Mutating a minibinder against ribosomal protein uL18

The binder covered the face of a beta sheet on bacterial large ribosomal subunit protein uL18, together with the loops at its edges. This surface mixed exposed aromatic side chains with polar and charged groups.

Target sequence: MSRKSRAEIRKAIHRRIRKKVHGTAERPRLAVFRSLKHIYAQIIDDESGRTLVAASTLDKDLRSATGGNIEAAKRVGKAIAEKALAAGITKVVFDRGGYVYHGRVKALIEAAREAGLNKDEVKGKGKDEEK

Starting minibinder, 89 residues: PPLIMTGKQFNELKMEFAELIEGALDIMHIVAHVLSKRGLFDPKNDESEVSLYDILKVLEELRDDGAEPEVAQETIELMKEVIEEYKNQ

Co-folded model of the target and the binder:
């Protein structure tokens, strides 16, 4: 084994990395992650590699009886949008990843739009995600 | 004493992992978020300190909870190498 096998690790995982969504400081990426217990939303500037704001069901105020249900997803979506607006972020690129078909991911994204993210683009004039 | 890094060093490590493992950037963002919610790290403060072992523990928790488990596992392997590097200076 080499002393540093990072390049070998990269080859082994390359299959997972076909992300096509990219965020910038002017229009950062809203990424959604879910797990067995939680749902997470993060607004990321991919050029600097920084998370600008985040919200998740780790906050007790955002949980329901289960942290993975539709209502919790809506609360997280509202919370991330409110944090984004407070930080001066009004437009994002939604990153649905492999989660688009799950009701929780859709619920989160729609709640974020209802709370004010990408407001002008609801009418179909802009592209607020790429696939 | 526990092995620690600053928030600046964490951000640099995160960018290094992102170059090595596509998807590791997002996993490390979640790690920072979890640690922040636990009061163990402030990722927005470059002078904040965080335990390398706490980073590893959260990566393991994310893997076990099914949050991108394959990316998390490879990130765990890199993080273990970083921990060994810190021990051997």
């Amino acid at each position: 084994m080499s002393r540093k096998s990072r390049a070998e690790i990269r080859k082994a995982i390359h299959r997972r990395i076909r992300k096509k969504v990219h965020g910038t400081a002017e229009r950062p990426r809203l990424a959604v992650f879910r797990s067995l217990k939680h749902i997470y939303a993060q607004i990321i500037d991919d050029e600097s590699g920084r998370t600008l704001v985040a919200a998740s069901t780790l906050d007790k105020d955002l949980r329901s009886a289960t942290g993975g249900n539709i209502e919790a997803a809506k609360r997280v979506g509202k919370a991330i949008a409110e944090k984004a607006l407070a930080a001066g972020i009004t437009k994002v690129v939604f990153d649905r990843g492999g989660y688009v078909y799950h009701g929780r991911v859709k619920a989160l994204i729609e709640a974020a739009r209802e709370a004010g993210l990408n407001k002008d683009e609801v009418k179909g004039k802009g592209k607020d995600e790429e696939k | 004493p526990p092995l620690i890094m600053t928030g600046k060093q964490f951000n640099e490590l995160k960018m290094e992992f992102a170059e090595l493992i596509e998807g590791a950037l997002d996993i490390m963002h979640i790690v920072a978020h979890v640690l922040s919610k636990r009061g163990l790290f402030d990722p927005k403060n470059d002078e904040s300190e965080v335990s390398l072992y706490d980073i590893l523990k959260v990566l393991e928790e994310l893997r076990d909870d099914g949050a991108e488990p394959e990316v998390a596992q490879e990130t765990i392997e890199l993080m273990k190498e970083v921990i060994e590097e810190y021990k051997n200076q």

Every structure here was predicted, and each verdict on binding came from scoring the modelled interface rather than from an experiment.

At the start, the binder's second helix lay across the sheet, with D26, H29, I30 and H33 facing the target. Its first and fourth helices reached the target's N-terminal region, and binder D65 met the target loop from S35 to K37. Each design was compared with the parent sequence, meaning the best one found up to that point.

The first design carried E74D, in the binder's fourth helix, and predicted binding was reduced. The glutamate had rested against target I13. Aspartate keeps the charge but has less reach and is less comfortable in a helix. Either could have mattered, but the model found no reliable placement for this binder, so the cause remained uncertain.

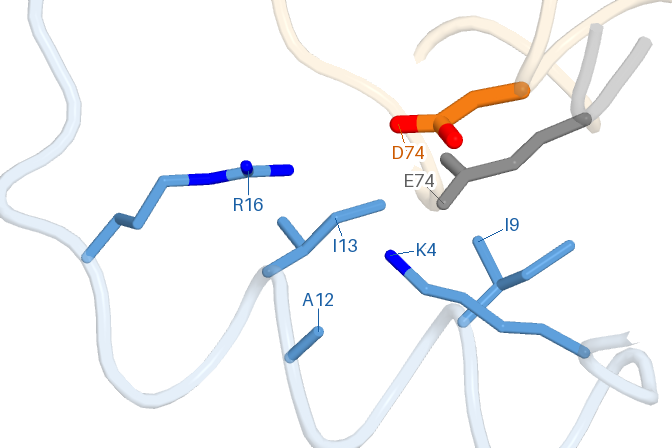
The E74D site near target I9, I13 and R16, with the old side chain in gray, the new one in orange and target residues in blue. In every panel, a dashed line is a polar contact in that particular model; the text counts only contacts that most of the models share.

A67L, in the loop after the binder's third helix, improved predicted binding. Alanine had only grazed target R34 and S35, whereas leucine lay against target F33, S35 and Y40. It probably covered aromatic surface that a methyl group could not reach. The backbone of binder D26 also gained a hydrogen bond to target Q42. This design became the parent sequence.

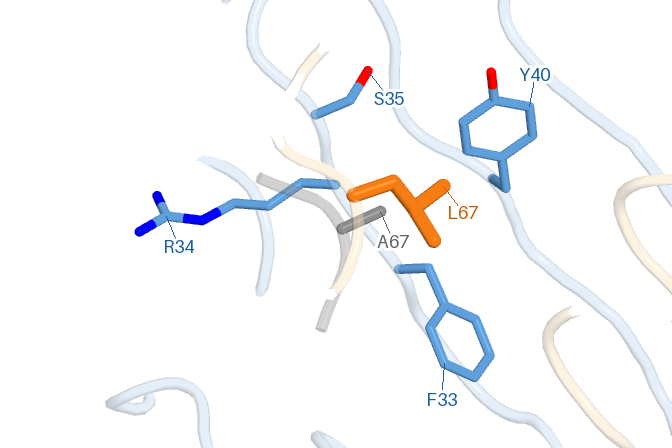
A67L beside target F33, R34, S35 and Y40.

With D26Q, in the second helix, the binder was less likely to bind, by the model. The aspartate had formed a salt bridge with target R29 and touched target F33. Glutamine touched both but could not pair charges. The salt bridge seemed to be worth more than any relief from the repulsion of nearby target D95, even with a new salt bridge appearing between binder E22 and target K20.

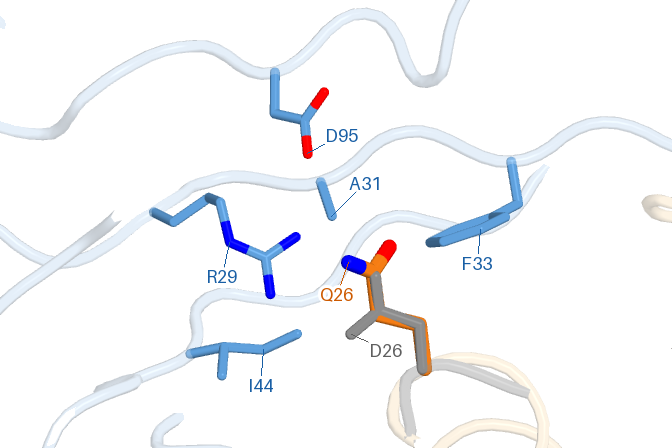
D26Q near target R29, F33 and D95, with the old binder laid onto the new pose.

Predicted binding fell with L67G. Lacking a side chain, glycine only brushed target F33, R34 and S35 and lost Y40 altogether, while binder E68 lost its hydrogen bond to target Y99. This supported the idea that the loop needed nonpolar bulk here, although added flexibility may also have hurt.

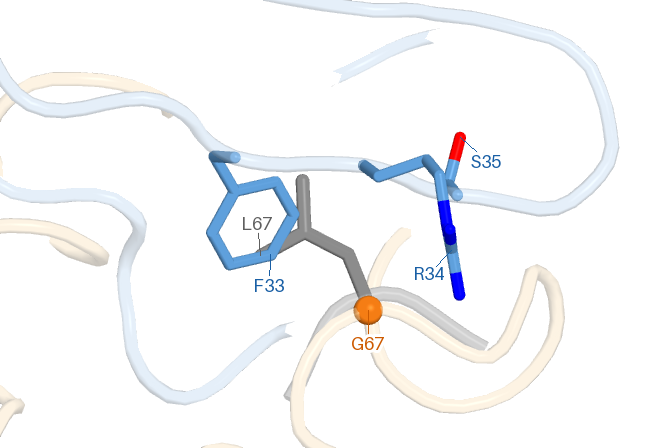
L67G near target F33, R34 and S35, with the old binder laid onto the new pose.

D26F made the binder far less likely to bind, by the model. No dependable complex emerged, so the new contacts could not be read. Phenylalanine cannot form the salt bridge with target R29, and its ring may have been too large for the site.

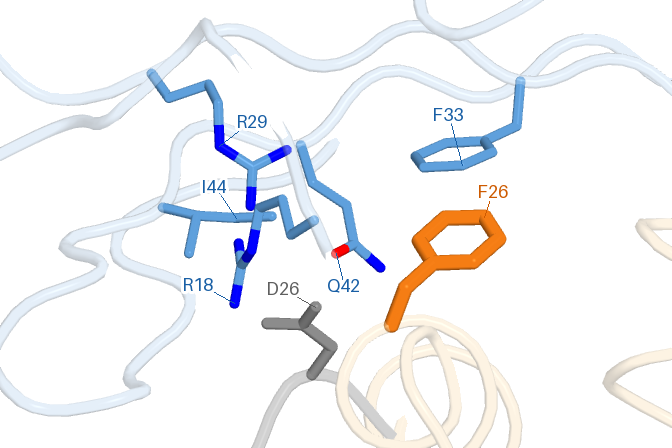
The D26F site among target R29, F33, Q42 and I44.

H29N, also in the second helix, improved predicted binding greatly. Histidine had leaned on target I44, R50 and T51 and hydrogen bonded to T51. Asparagine kept that bond and made another to the backbone of target G49, while binder N11 and L25 settled against target R50 and G49, respectively. The compact amide probably let the helices sit better against this loop. H29N joined A67L in the parent sequence.

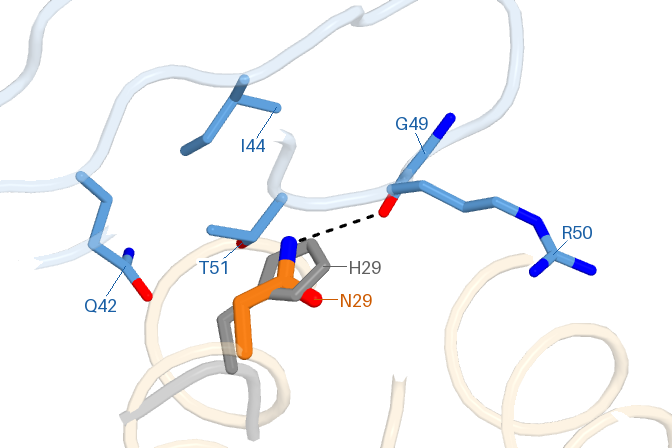
H29N beside target I44, G49, R50 and T51.

Lengthening that side chain with N29Q reduced predicted binding. Glutamine still bonded to the backbone of target G49 but lost target T51, and binder K14 lost its own bond to the G49 backbone. Since both residues end in an amide, the difference was probably one of reach and geometry.

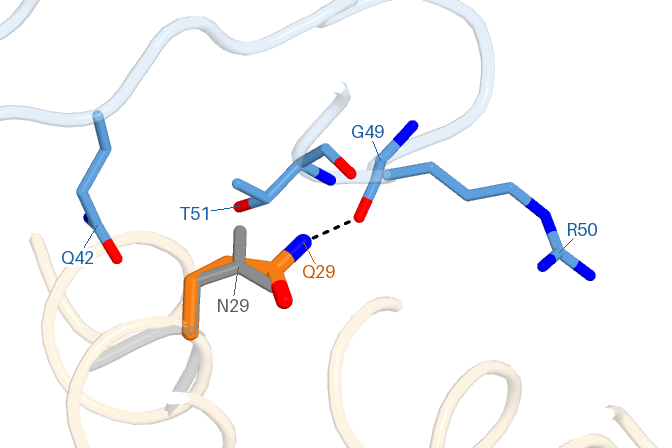
N29Q near target G49, R50 and T51, with the old binder laid onto the new pose.

E22P, in the loop before the second helix, left predicted binding about the same. Glutamate had touched target K19 and bonded to its backbone, whereas proline merely skimmed target R16 and R18. The K19 contact appeared dispensable, and the parent sequence was kept.

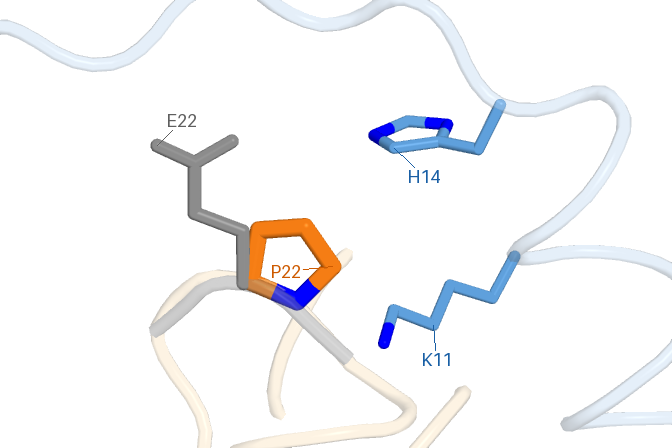
E22P with target K11 and H14, the old binder laid onto the new pose.

For N11Q, in the first helix, predicted binding was also essentially unchanged. Like asparagine, glutamine lay against target R50, and it added a hydrogen bond to the backbone of target S48. A bond at the rim may gain little when water can serve the same groups. The mutation was not adopted at this point.

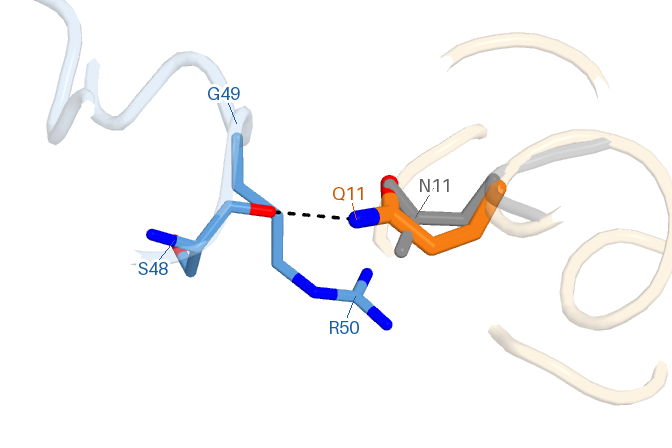
N11Q near target S48, G49 and R50, with the old binder laid onto the new pose.

D26V reduced predicted binding sharply. Valine still touched target F33, but the salt bridge with target R29 was gone, as was the contact between binder N11 and target R50. Nonpolar contact with the ring apparently could not replace the charge pair.

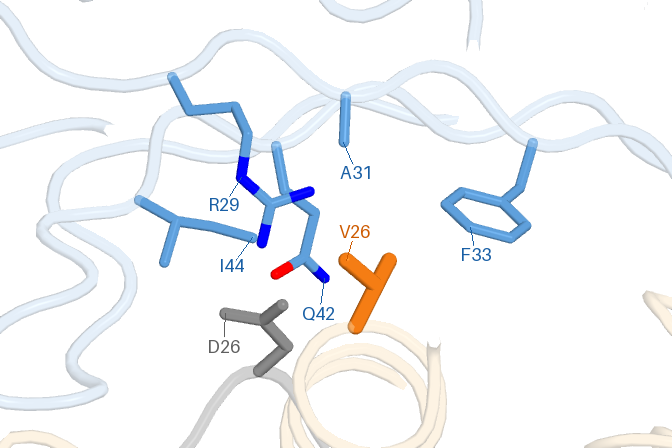
D26V among target R29, F33, Q42 and I44.

The L67I design was less likely to bind, by the model. Isoleucine touched target F33, S35 and Y40, as leucine had, and reached R34 too. However, binder D65 lost its packing and backbone hydrogen bond with target L36. Branching next to the backbone may have shifted the binder's loop, so shape seemed to matter as well as hydrophobicity.

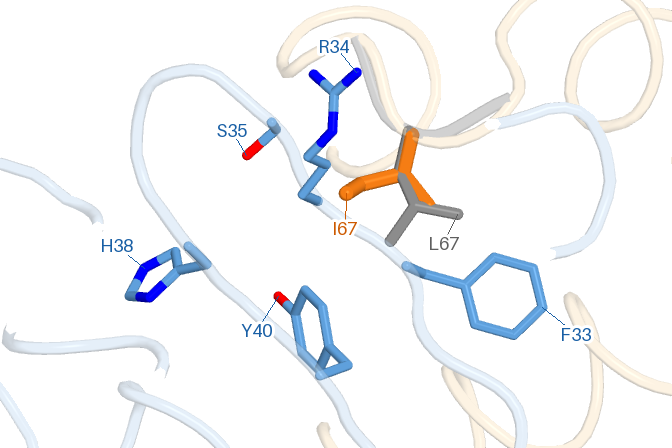
L67I near target F33, R34, S35 and Y40, with the old binder laid onto the new pose.

N11E, N29M and E68D were introduced together, and predicted binding dropped steeply. Binder E11 kept only a faint contact with target R50, and D68 lost the hydrogen bond to target Y99. Methionine at 29 lay against target I44, G49 and R50 but gave up the bonds to G49 and T51. That loss was a plausible cause, though this design could not separate the mutations.

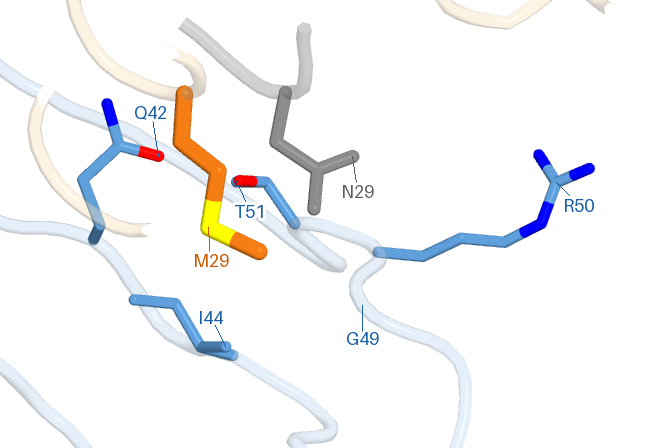
N29M beside target I44, G49, R50 and T51.

With I30M, in the second helix, predicted binding was greatly reduced. Methionine touched the same target residues as isoleucine, F33, Y40 and Q42, while binder N11 lost target R50 and binder L67 lost target S35. The local contacts did not explain so large a drop. Perhaps the stiffer isoleucine seated the helix more precisely.

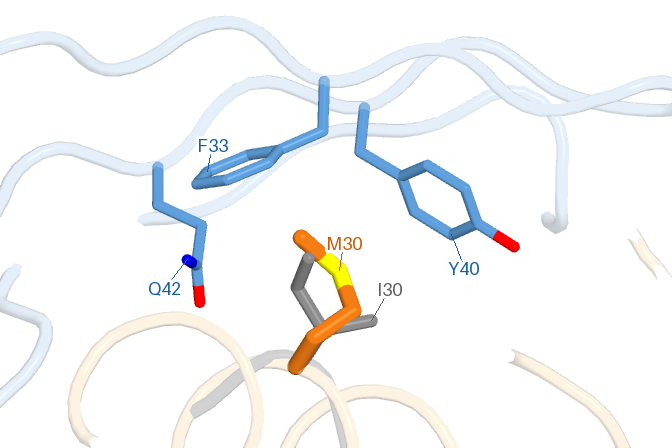
I30M against target F33, Y40 and Q42.

Combining K37L, E68V and E70Y reduced predicted binding. Binder L37 kept the contact with target L58, touched D59 and removed a positive charge near target K83. Binder V68 traded the bond to target Y99 for contact with F33, and position 70 had no lasting contact before or after. Elsewhere, binder H33 came off target Y40 and binder D65 stopped packing against target L36. No single mutation could be blamed.

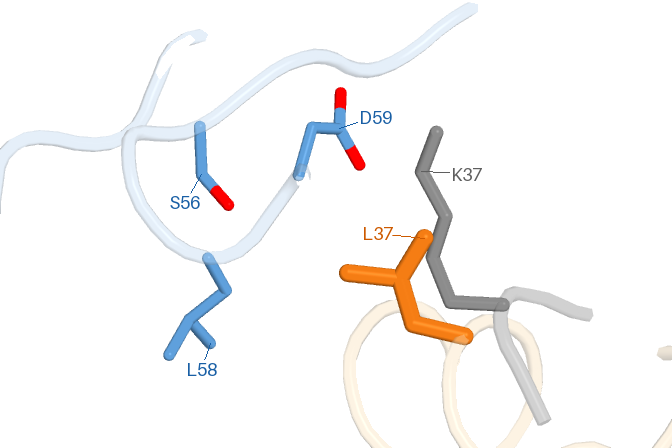
K37L near target S56, L58 and D59.

D26T left the binder much less likely to bind, by the model. Threonine touched target F33 and I44, but its hydroxyl did not replace the salt bridge with target R29. Every substitution tried here had removed the negative charge, which was the simplest explanation for their shared direction.

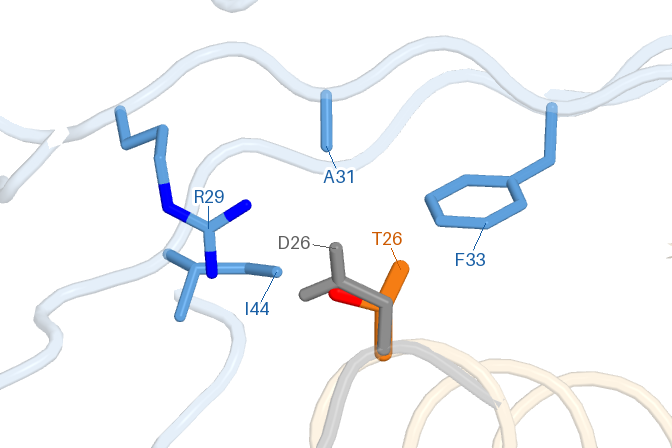
D26T near target R29, F33 and I44, with the old binder laid onto the new pose.

E68D on its own made no real difference to predicted binding and was not kept. The shorter loop residue lost the hydrogen bond to target Y99, and the backbones of binder D26 and I30 lost their bonds to target Q42, while binder L78 and E81 picked up target R6 and S5. The Y99 bond therefore looked optional, and the earlier drop with N11E, N29M and E68D more likely involved the other two mutations.

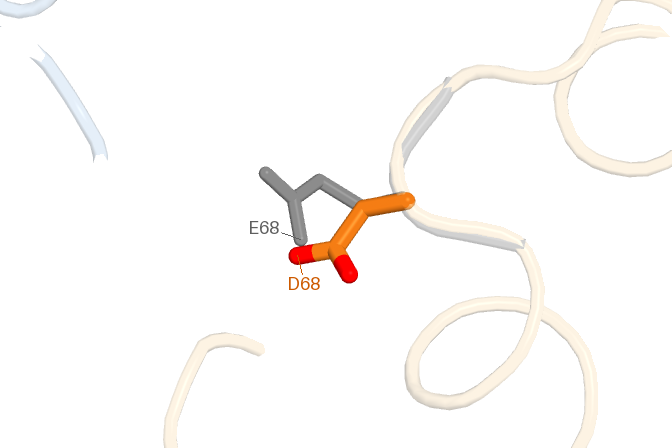
E68D with the old binder laid onto the new pose and no target residue close enough to be drawn.

The design with D26F, N29Y and E70M had far lower predicted binding, and the model could not place it with confidence. D26F had already caused a large drop alone. Tyrosine at 29 may have added crowding against target G49 and T51, but neither its effect nor that of E70M could be isolated.

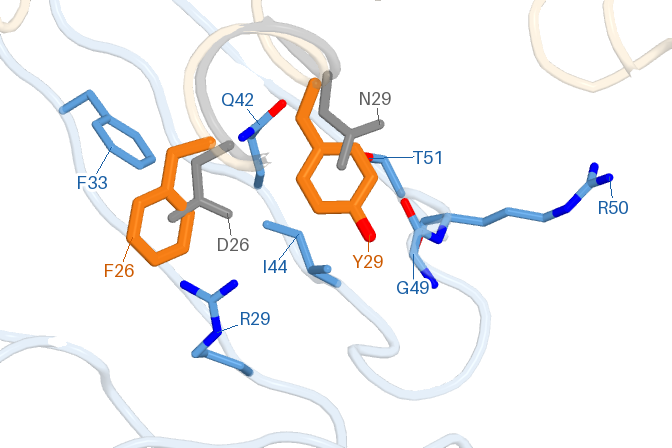
D26F and N29Y laid onto the earlier design's pose, near target R29, F33, G49 and T51.

N11Q, E22P and L78K together made the binder more likely to bind, by the model. Binder Q11 again bonded to the backbone of target S48 and lay against R50. Proline at 22 gave up target K19, and position 78, in the fourth helix, had no stable contact as either leucine or lysine. N11Q and E22P had each been neutral alone, so the gain could have come from L78K or from the combination, and the contacts did not settle which. All three entered the parent sequence.

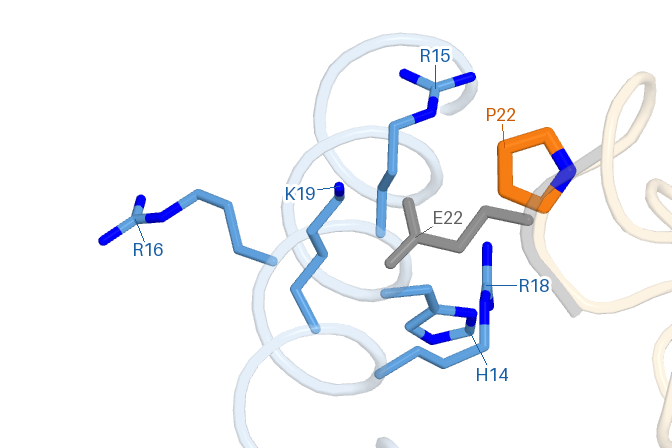
E22P near target R16, R18 and K19.

Predicted binding was about unchanged by M15L, in the first helix. Methionine had rested on target S48 and G49, which leucine hardly reached. Close packing here seemed to contribute little, and methionine stayed.

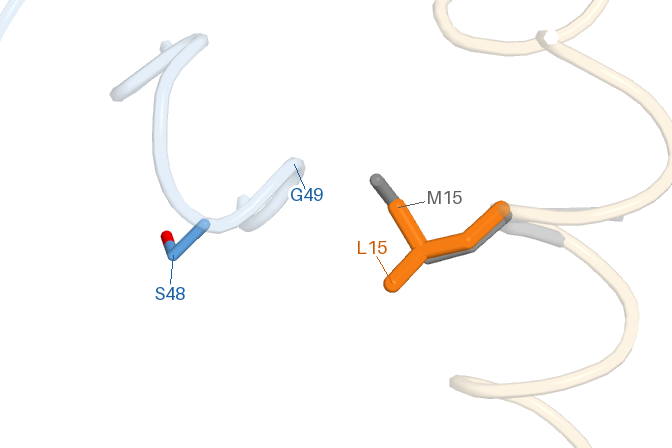
M15L beside target S48 and G49.

The best design overall thus carried N11Q, E22P, H29N, A67L and L78K. Its modelled interface was confident, and its predicted binding was far better than that of the starting binder.

Final sequence: PPLIMTGKQFQELKMEFAELIPGALDIMNIVAHVLSKRGLFDPKNDESEVSLYDILKVLEELRDDGLEPEVAQETIEKMKEVIEEYKNQ

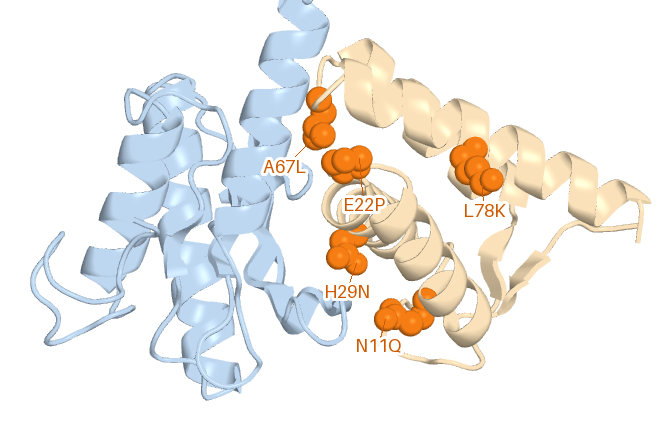
The final complex, with the target in pale blue, the binder in pale orange and the side chains that differ from the start as orange spheres.

For this target, the predictions favored a helix across the sheet with closely fitted side chains. Binder position 26 called for aspartate to pair with target R29, and position 29 for asparagine to bond with target T51 and the G49 backbone. The aromatic patch of target F33 and Y40 was best covered by isoleucine at binder position 30 and leucine at 67. Binder H33 on target Y40 and S56, and binder D65 on the target loop from S35 to K37, also supported the modelled interface, though neither was mutated.

The predictions argued against removing the charge at binder position 26, using larger residues at 29, shrinking 67 or shortening E74. Even the conservative hydrophobic swaps I30M and L67I were unfavorable. Binder positions 11, 15, 22 and 68 tolerated the single mutations tried, making them the more promising places to vary while holding the central contacts fixed.